Client: The target is the uncharacterized protein MJ0572 from Methanocaldococcus jannaschii: MDENIKKAEYYYKKGVEVGNKGDVEKALEYFNKAIELNPFYRDAWFNKALALRILGRYEEARECFFRGLAVEKHLTHKKYNSDDEK

The starting design is a 73-residue minibinder: GLSPQEKLEAMVDKALEDLDPGIAKYKKLVAELKEAQKGDPKKAKKVPKAVKKQFEALQKALLKKADDFQKEL

Computed backbone of the complex, before any changes:
């Protein structure tokens, strides 16, 4: 049931691990894989933004930070909407 | 005045810009790590701890800004 969520956490952890070792390009690849498996993975979006910022890809980093904020808003909005849904 | 979208973009840019001094430090440490890895493998142990510590600090700072941002909305 949680196959994609577990895989997303695995790739997120791998991204953090290689970022700790200075390999930000590989970290970006792992964060992208985590997001593909779980598009609502808030921390993966924010860490992708960090990786992009470190790499000097400023506009992409801003977009990813926006997407991380949007994921949080979706989770909050979804909680409200579950009461309003017909 | 600025549109709501322009205000939000400016707030996000500010949050990311606040990390730039720490990012510069991280990039400098990574450059030192790459040079140590080419030259003396024994010296590679000291620099990796500094790189890890700085990356973790950047992660925590960014996630805190994200949390603070969400509370403001």
């Amino acid at each position: 049931m949680d196959e994609n969520i577990k895989k997303a956490e695995y790739y997120y952890k791998k991204g953090v691990e290689v970022g700790n070792k200075g390999d930000v390009e590989k970290a970006l690849e792992y964060f992208n894989k985590a997001i593909e498996l779980n598009p609502f993975y808030r921390d993966a979006w924010f860490n992708k933004a960090l990786a992009l910022r470190i790499l000097g890809r400023y506009e992409e980093a801003r977009e990813c930070f926006f997407r991380g904020l949007a994921v949080e808003k979706h989770l909050t909005h979804k909680k409200y909407n579950s009461d309003d849904e017909k | 005045g600025l549109s709501p979208q322009e205000k939000l973009e400016a707030m996000v840019d500010k949050a990311l810009e606040d990390l730039d001094p720490g990012i510069a430090k991280y990039k400098k440490l990574v450059a030192e790590l790459k040079e140590a890895q080419k030259g003396d493998p024994k010296k590679a142990k000291k620099v990796p701890k500094a790189v890890k510590k700085q990356f973790e600090a950047l992660q925590k700072a960014l996630l805190k800004k994200a949390d603070d941002f969400q509370k403001e909305l």

What does the site look like?

Consultant: Two binder helices lie across a mostly helical surface. The target offers a hydrophobic patch, including Phe46, Leu50, Ile54, Phe65 and Phe66, bordered by polar Asn20 and Asn47 and positively charged Arg42, Arg53 and Arg62. All structures and binding effects here are computed, without experimental testing. Each design is compared with the reference, the best so far, beginning with the starting sequence.

Client: Does changing binder aspartate 20 to tyrosine strengthen or weaken the complex?

Consultant: It is predicted to do neither. Asp20, on the first helix, forms a salt bridge with target Arg53, while Tyr20 finds no steady contact. That bridge seems dispensable here, and the reference stays.

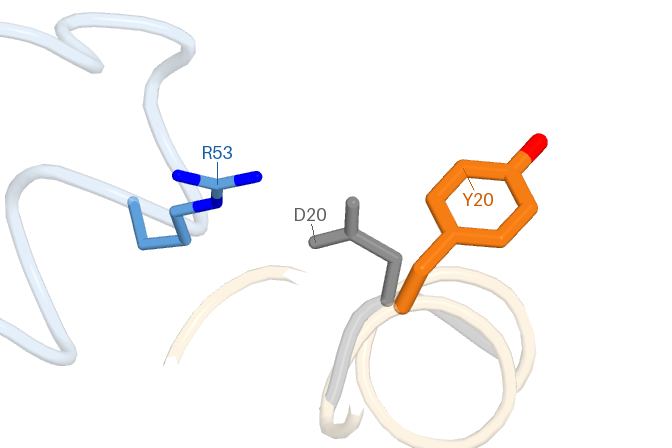
Aspartate 20 to tyrosine beside target Arg53, with the old side chain gray, the new one orange and target residues blue. Throughout, dashed lines are the polar contacts of just the one model drawn; the text goes by what most predictions agree on, which may be fewer bonds.

Client: Does aspartate 13 to glutamine, with leucine 33 to tyrosine, weaken or strengthen the association?

Consultant: Neither, by the predictions, so both are set aside. Asp13's salt bridge with target Arg62 gives way to a glancing contact from neutral Gln13. Binder position 33 only grazes target Lys21 with either side chain.

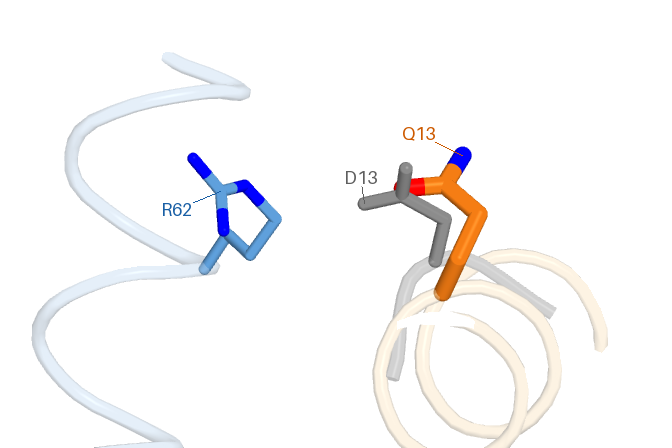
Aspartate 13 to glutamine, with target Arg62.

Client: If we change lysine 27 to tyrosine, does the binder hold on any differently?

Consultant: Not really; the predicted hold is similar. Both residues rest against target Ile54, and Tyr27 adds a hydrogen bond to its backbone. Contacts also shift around target Phe66, with no evident net benefit, so Lys27 stays.

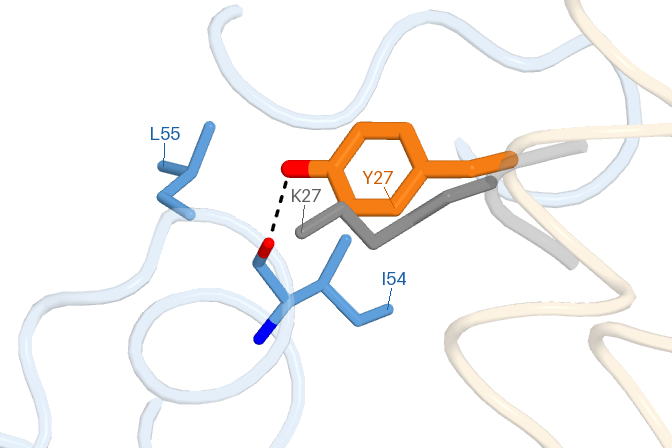
Lysine 27 to tyrosine, with target Ile54 and Leu55.

Client: Does the glutamine 70 to isoleucine design bind less well than the reference?

Consultant: No, it is expected to bind about as well. Near the end of the second helix, Ile70 keeps the packing against target Leu69 and Glu72 but cannot reproduce glutamine's hydrogen bond to the Leu69 backbone. That bond appears optional, and the reference stands.

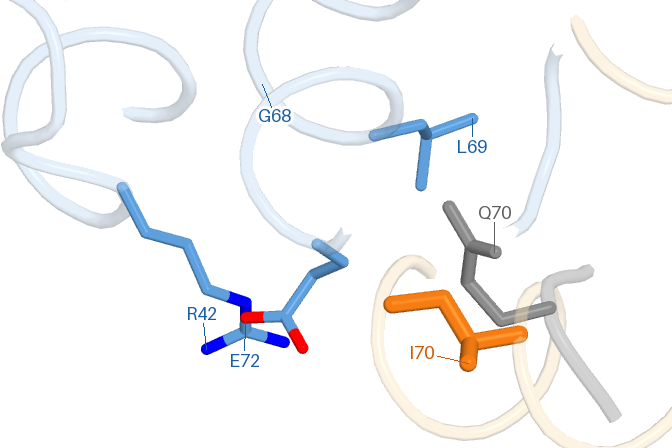
Glutamine 70 to isoleucine, with target Arg42, Leu69 and Glu72.

Client: How would you describe the impact of isoleucine 23 to phenylalanine?

Consultant: Most likely negligible, as modelled. Binder Ile23 already meets target Arg53 and Ile54. The larger ring also reaches target Leu50, but the extra coverage apparently adds little, so Ile23 remains.

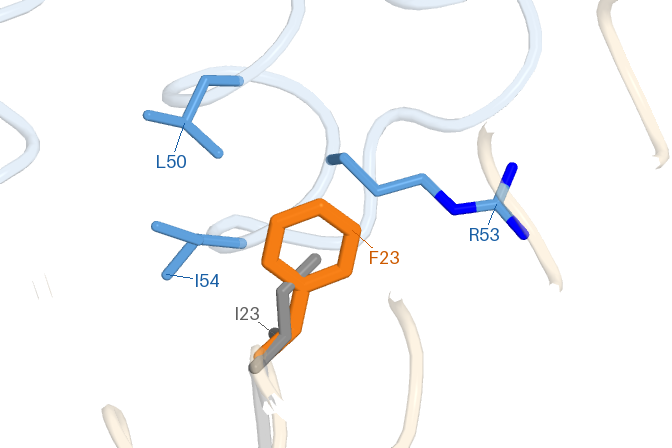
Isoleucine 23 to phenylalanine, with target Leu50, Arg53 and Ile54.

Client: Take leucine 16 to tryptophan, glutamate 17 to alanine, valine 30 to serine and phenylalanine 55 to arginine. Do they strengthen or weaken the complex?

Consultant: Together they are predicted to do neither. Trp16 reaches target Ala49 and Leu50 while leaving Arg62. Ala17 loses a faint contact with target Arg53, and Ser30 only skims target Gly22, where valine packs. On the second helix, Arg55 trades packing against target Leu50 and Ile54 for a hydrogen bond to Asn47, which binder Gln59 gives up. Gains and losses may cancel, and none of these replacements is kept.

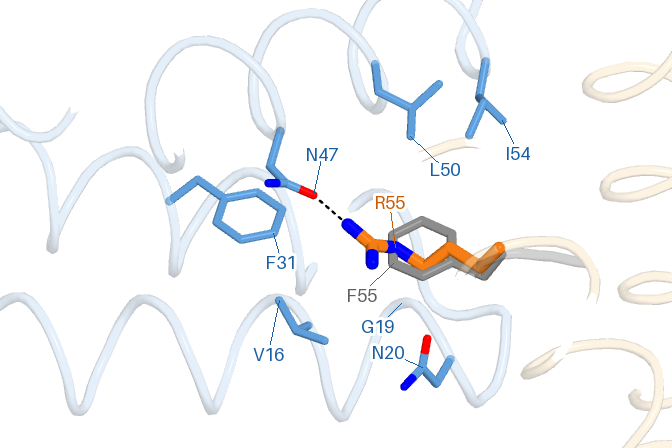
Phenylalanine 55 to arginine, with target Gly19, Asn20, Asn47, Leu50 and Ile54.

Client: Does phenylalanine 55 to serine alone weaken or strengthen the association?

Consultant: The computed association is about the same. Small, polar Ser55 loses the ring's contacts with target Gly19, Leu50 and Ile54, but both it and binder Gln59 form hydrogen bonds with target Asn20, perhaps compensating. The reference keeps Phe55.

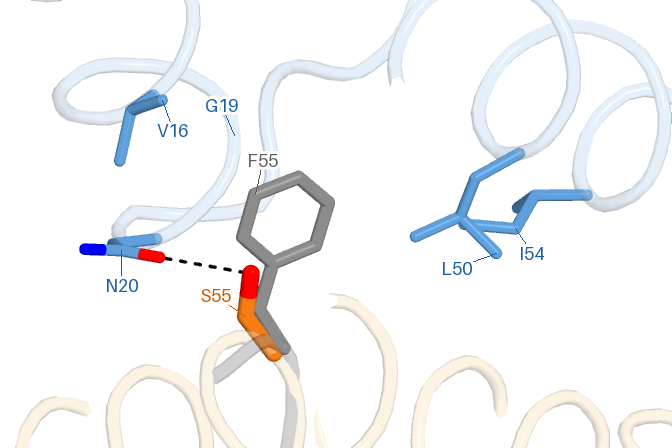
Phenylalanine 55 to serine, with target Gly19, Asn20, Leu50 and Ile54.

Client: If we change valine 12 to phenylalanine, is the hold any different?

Consultant: Yes, it is predicted to be slightly better. On the first helix, Phe12 retains valine's contacts with target Arg62, Phe65 and Phe66 and extends to Leu69, while binder Leu16 gains contact with target Phe65. Fuller hydrophobic coverage may help in this particular sequence. This design becomes the reference.

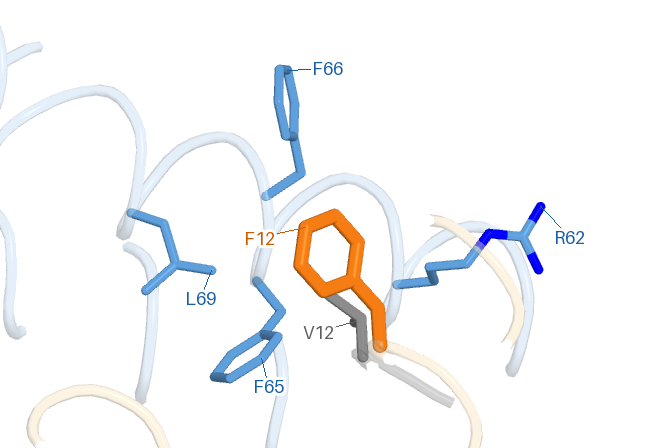
Valine 12 to phenylalanine, with target Arg62, Phe65, Phe66 and Leu69.

Client: Does the leucine 62 to isoleucine design bind less well than that reference?

Consultant: No, about as well in the predictions. Binder position 62 faces the hydrophobic patch from the second helix. Isoleucine, branching nearer the backbone, keeps target Leu50 and Phe65 and exchanges Phe46 for Ala49. It looks like an even trade, and the reference is unchanged.

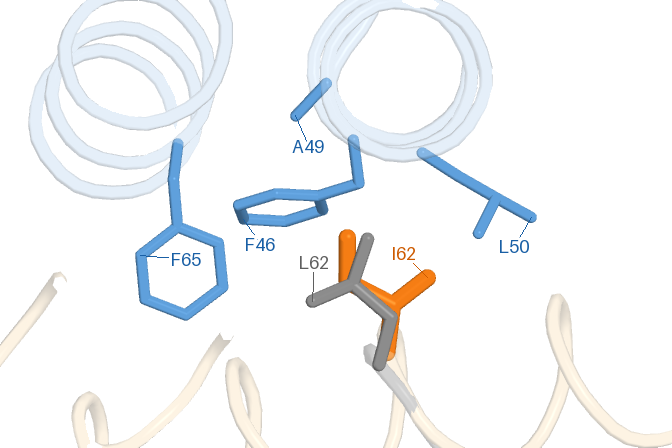
Leucine 62 to isoleucine, with target Phe46, Ala49, Leu50 and Phe65.

Client: What is the combined impact of glutamate 9 to aspartate, aspartate 13 to alanine, valine 51 to arginine and glutamine 70 to glutamate?

Consultant: Most likely negative, with weaker binding predicted. Asp9 leaves target Arg62 for Tyr80, and Ala13 cannot keep the salt bridge to that arginine. Arg51 loses valine's light contacts around target Asn20, and neighboring binder Lys52 loses its packing and backbone hydrogen bond there. Glu70 turns a hydrogen bond with target Arg42 into a salt bridge. The losses plausibly outweigh the gains, though no single replacement can be blamed. All are dropped.

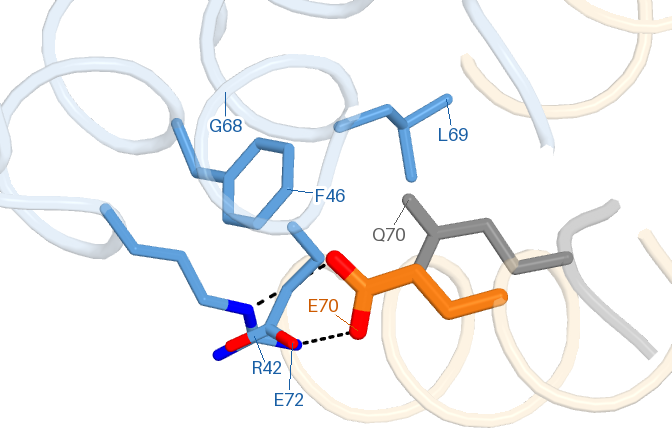
Glutamine 70 to glutamate, with target Arg42, Leu69 and Glu72.

Client: Do glutamate 56 to glutamine, glutamine 59 to arginine, leucine 62 to isoleucine and phenylalanine 69 to isoleucine strengthen or weaken the complex?

Consultant: They are predicted to strengthen it, and all enter the reference. Along the second helix, Gln56 settles against target Asn20, which glutamate only brushes. Arg59 keeps the hydrogen bond to target Asn47, and its longer side chain also bonds to target Tyr12 and lies against Val16. Ile62 adds target Ala49 to leucine's contacts, and Ile69 preserves the packing against target Phe65 and Leu69. The added polar reach is a plausible explanation, but credit belongs to the group; Ile62 alone makes no clear difference.

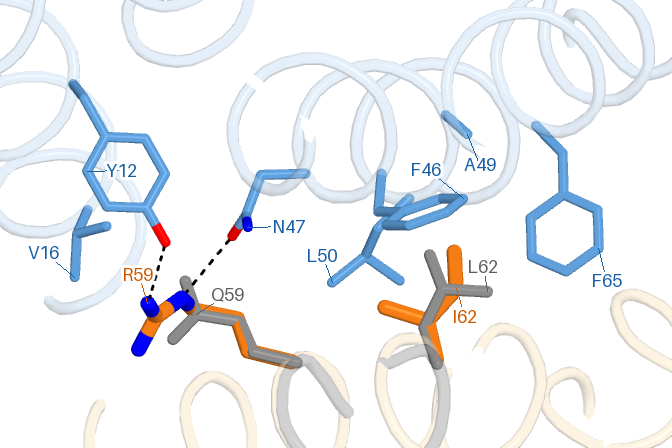
Glutamine 59 to arginine and leucine 62 to isoleucine, with target Tyr12, Val16, Phe46, Asn47, Ala49, Leu50 and Phe65.

Client: Does aspartate 20 to glutamine weaken or strengthen the association?

Consultant: Neither is expected. Gln20 replaces the salt bridge to target Arg53 with a hydrogen bond and packing. As with tyrosine, losing this charge seems to cost little. Asp20 stays.

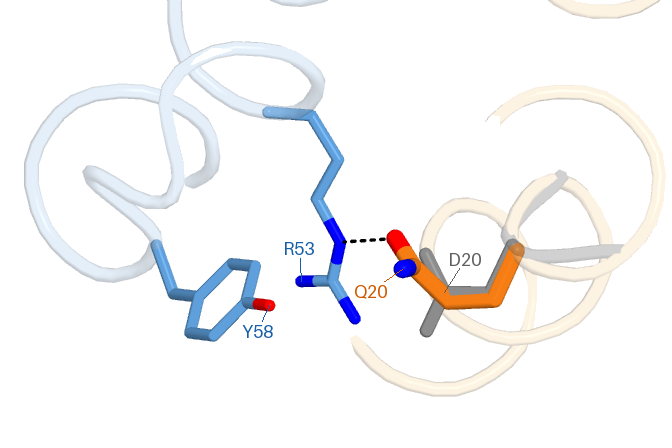
Aspartate 20 to glutamine, with target Arg53 and Tyr58.

Client: With glutamate 17 to aspartate and proline 48 to alanine, does the binder hold on differently?

Consultant: Yes, it is predicted to hold on better, and both are carried forward. Glu17 hardly reaches target Arg53, whereas the shorter Asp17 forms a salt bridge with it, alongside binder Asp20. Binder position 48 only grazes target Asn20 either way, although alanine generally suits a helix better than proline. Either replacement, or both, could be responsible.

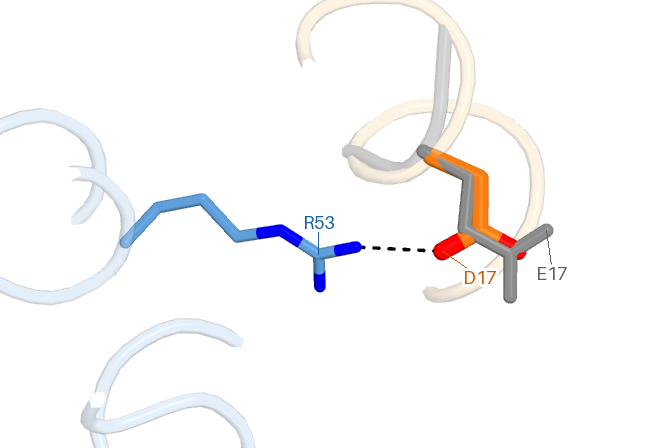
Glutamate 17 to aspartate, with target Arg53.

Client: Does returning phenylalanine 12 to valine make the design bind less well?

Consultant: No, predicted binding is slightly better, making this the reference. Val12 keeps target Phe65 and Phe66 but loses Arg62 and Leu69, while binder Leu8 and Glu9 gain packing against target Phe66. Each direction of this exchange gives a slight gain in a different sequence, so the preference may depend on context or be too small to trust.

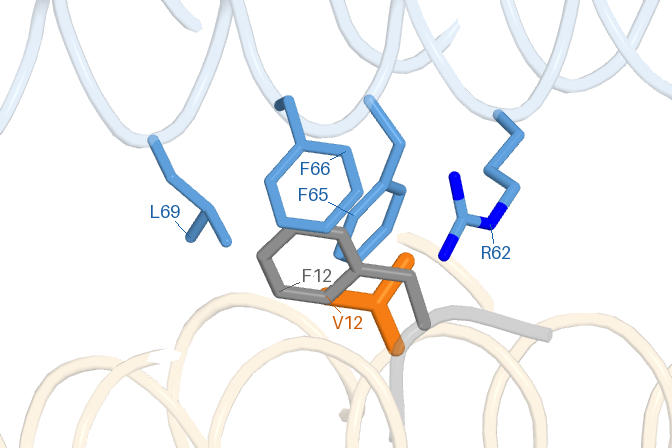
Phenylalanine 12 to valine, with target Arg62, Phe65, Phe66 and Leu69.

Client: How would you describe the impact of glutamine 37 to glutamate with glutamine 70 to glutamate?

Consultant: Probably negligible, going by the predictions. Binder position 37 has no lasting target contact in either form. Gln70 rests against target Glu72, whereas Glu70 meets target Leu69 and forms a salt bridge with Arg42. Binder Asp67 already pairs with that arginine, so another acid may add little there. Neither is kept.

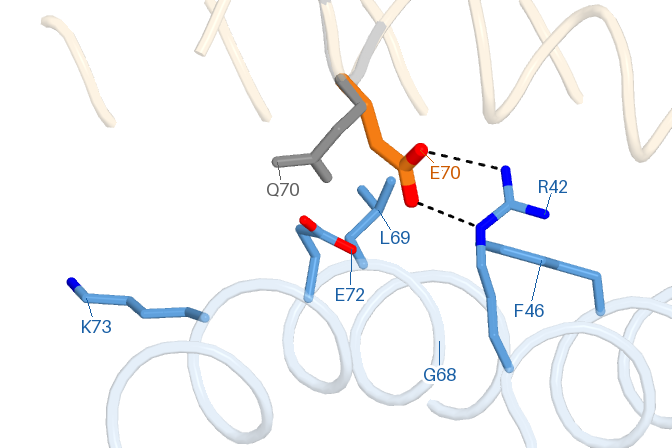
Glutamine 70 to glutamate, with target Arg42, Leu69, Glu72 and Lys73.

Client: Does tyrosine 26 to leucine strengthen or weaken the complex?

Consultant: Neither, as computed. Leu26 still touches target Ile54 but loses tyrosine's contact with target Val24 and hydrogen bond to the Gly19 backbone. Binder Lys27 gains a hydrogen bond to the backbone of target Ile54, possibly offsetting this. Tyr26 stays.

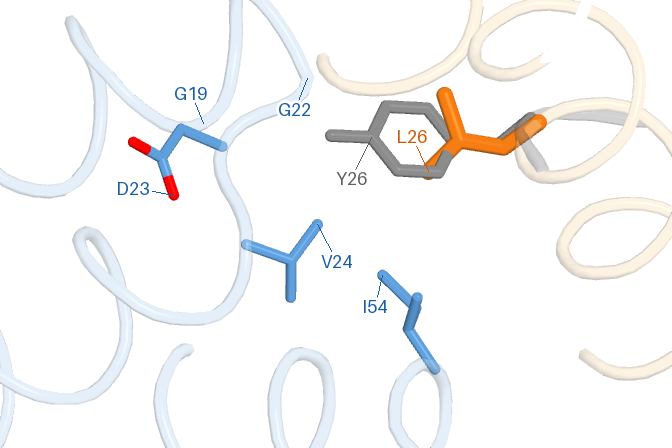
Tyrosine 26 to leucine, with target Gly19, Val24 and Ile54.

Client: Which design is best overall?

Consultant: The current reference, predicted to bind far better than the start, with a confidently modelled interface: GLSPQEKLEAMVDKALDDLDPGIAKYKKLVAELKEAQKGDPKKAKKVAKAVKKQFQALRKAILKKADDIQKEL

It carries Asp17, Ala48, Gln56, Arg59, Ile62 and Ile69, with position 12 back at valine.

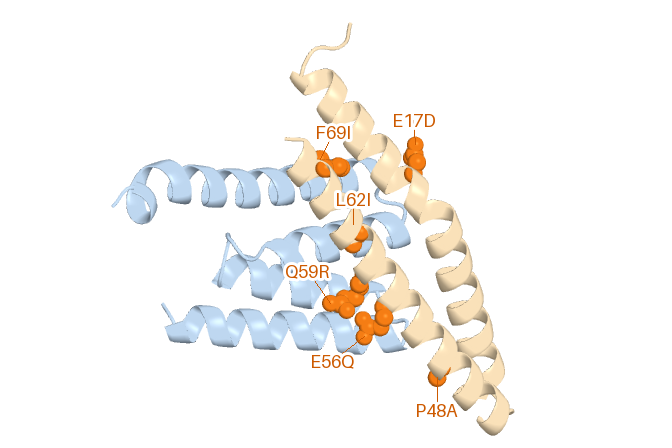
The final complex, with the target pale blue, the binder pale orange and side chains that differ from the start as orange spheres.

Client: So what does this target want from a binder?

Consultant: The predictions favor a hydrophobic center with polar partners around it. Binder Leu8, Val12, Leu16, Ile23, Phe55, Leu58, Ile62, Leu63, Ala66 and Ile69 cover the target's nonpolar patch. Aliphatic side chains generally suffice, and larger rings at binder positions 12, 16 or 23 bring no consistent advantage.

Around that center, the favored design offers acids to the target's arginines: Glu9 and Asp13 to Arg62, Asp17 and Asp20 to Arg53, and Asp67 to Arg42. The clearest predicted gains come from groups: binder Asp17 with Ala48, and the long hydrogen-bond donor Arg59 with Gln56, Ile62 and Ile69. Binder positions 20, 26, 27, 55 and 70 tolerate the alternatives tried, so an extra contact need not mean an improvement.

The predictions argue against giving up the acidic contacts with target Arg62 together with the backbone hydrogen bond between binder Lys52 and target Asn20, even in exchange for a salt bridge elsewhere.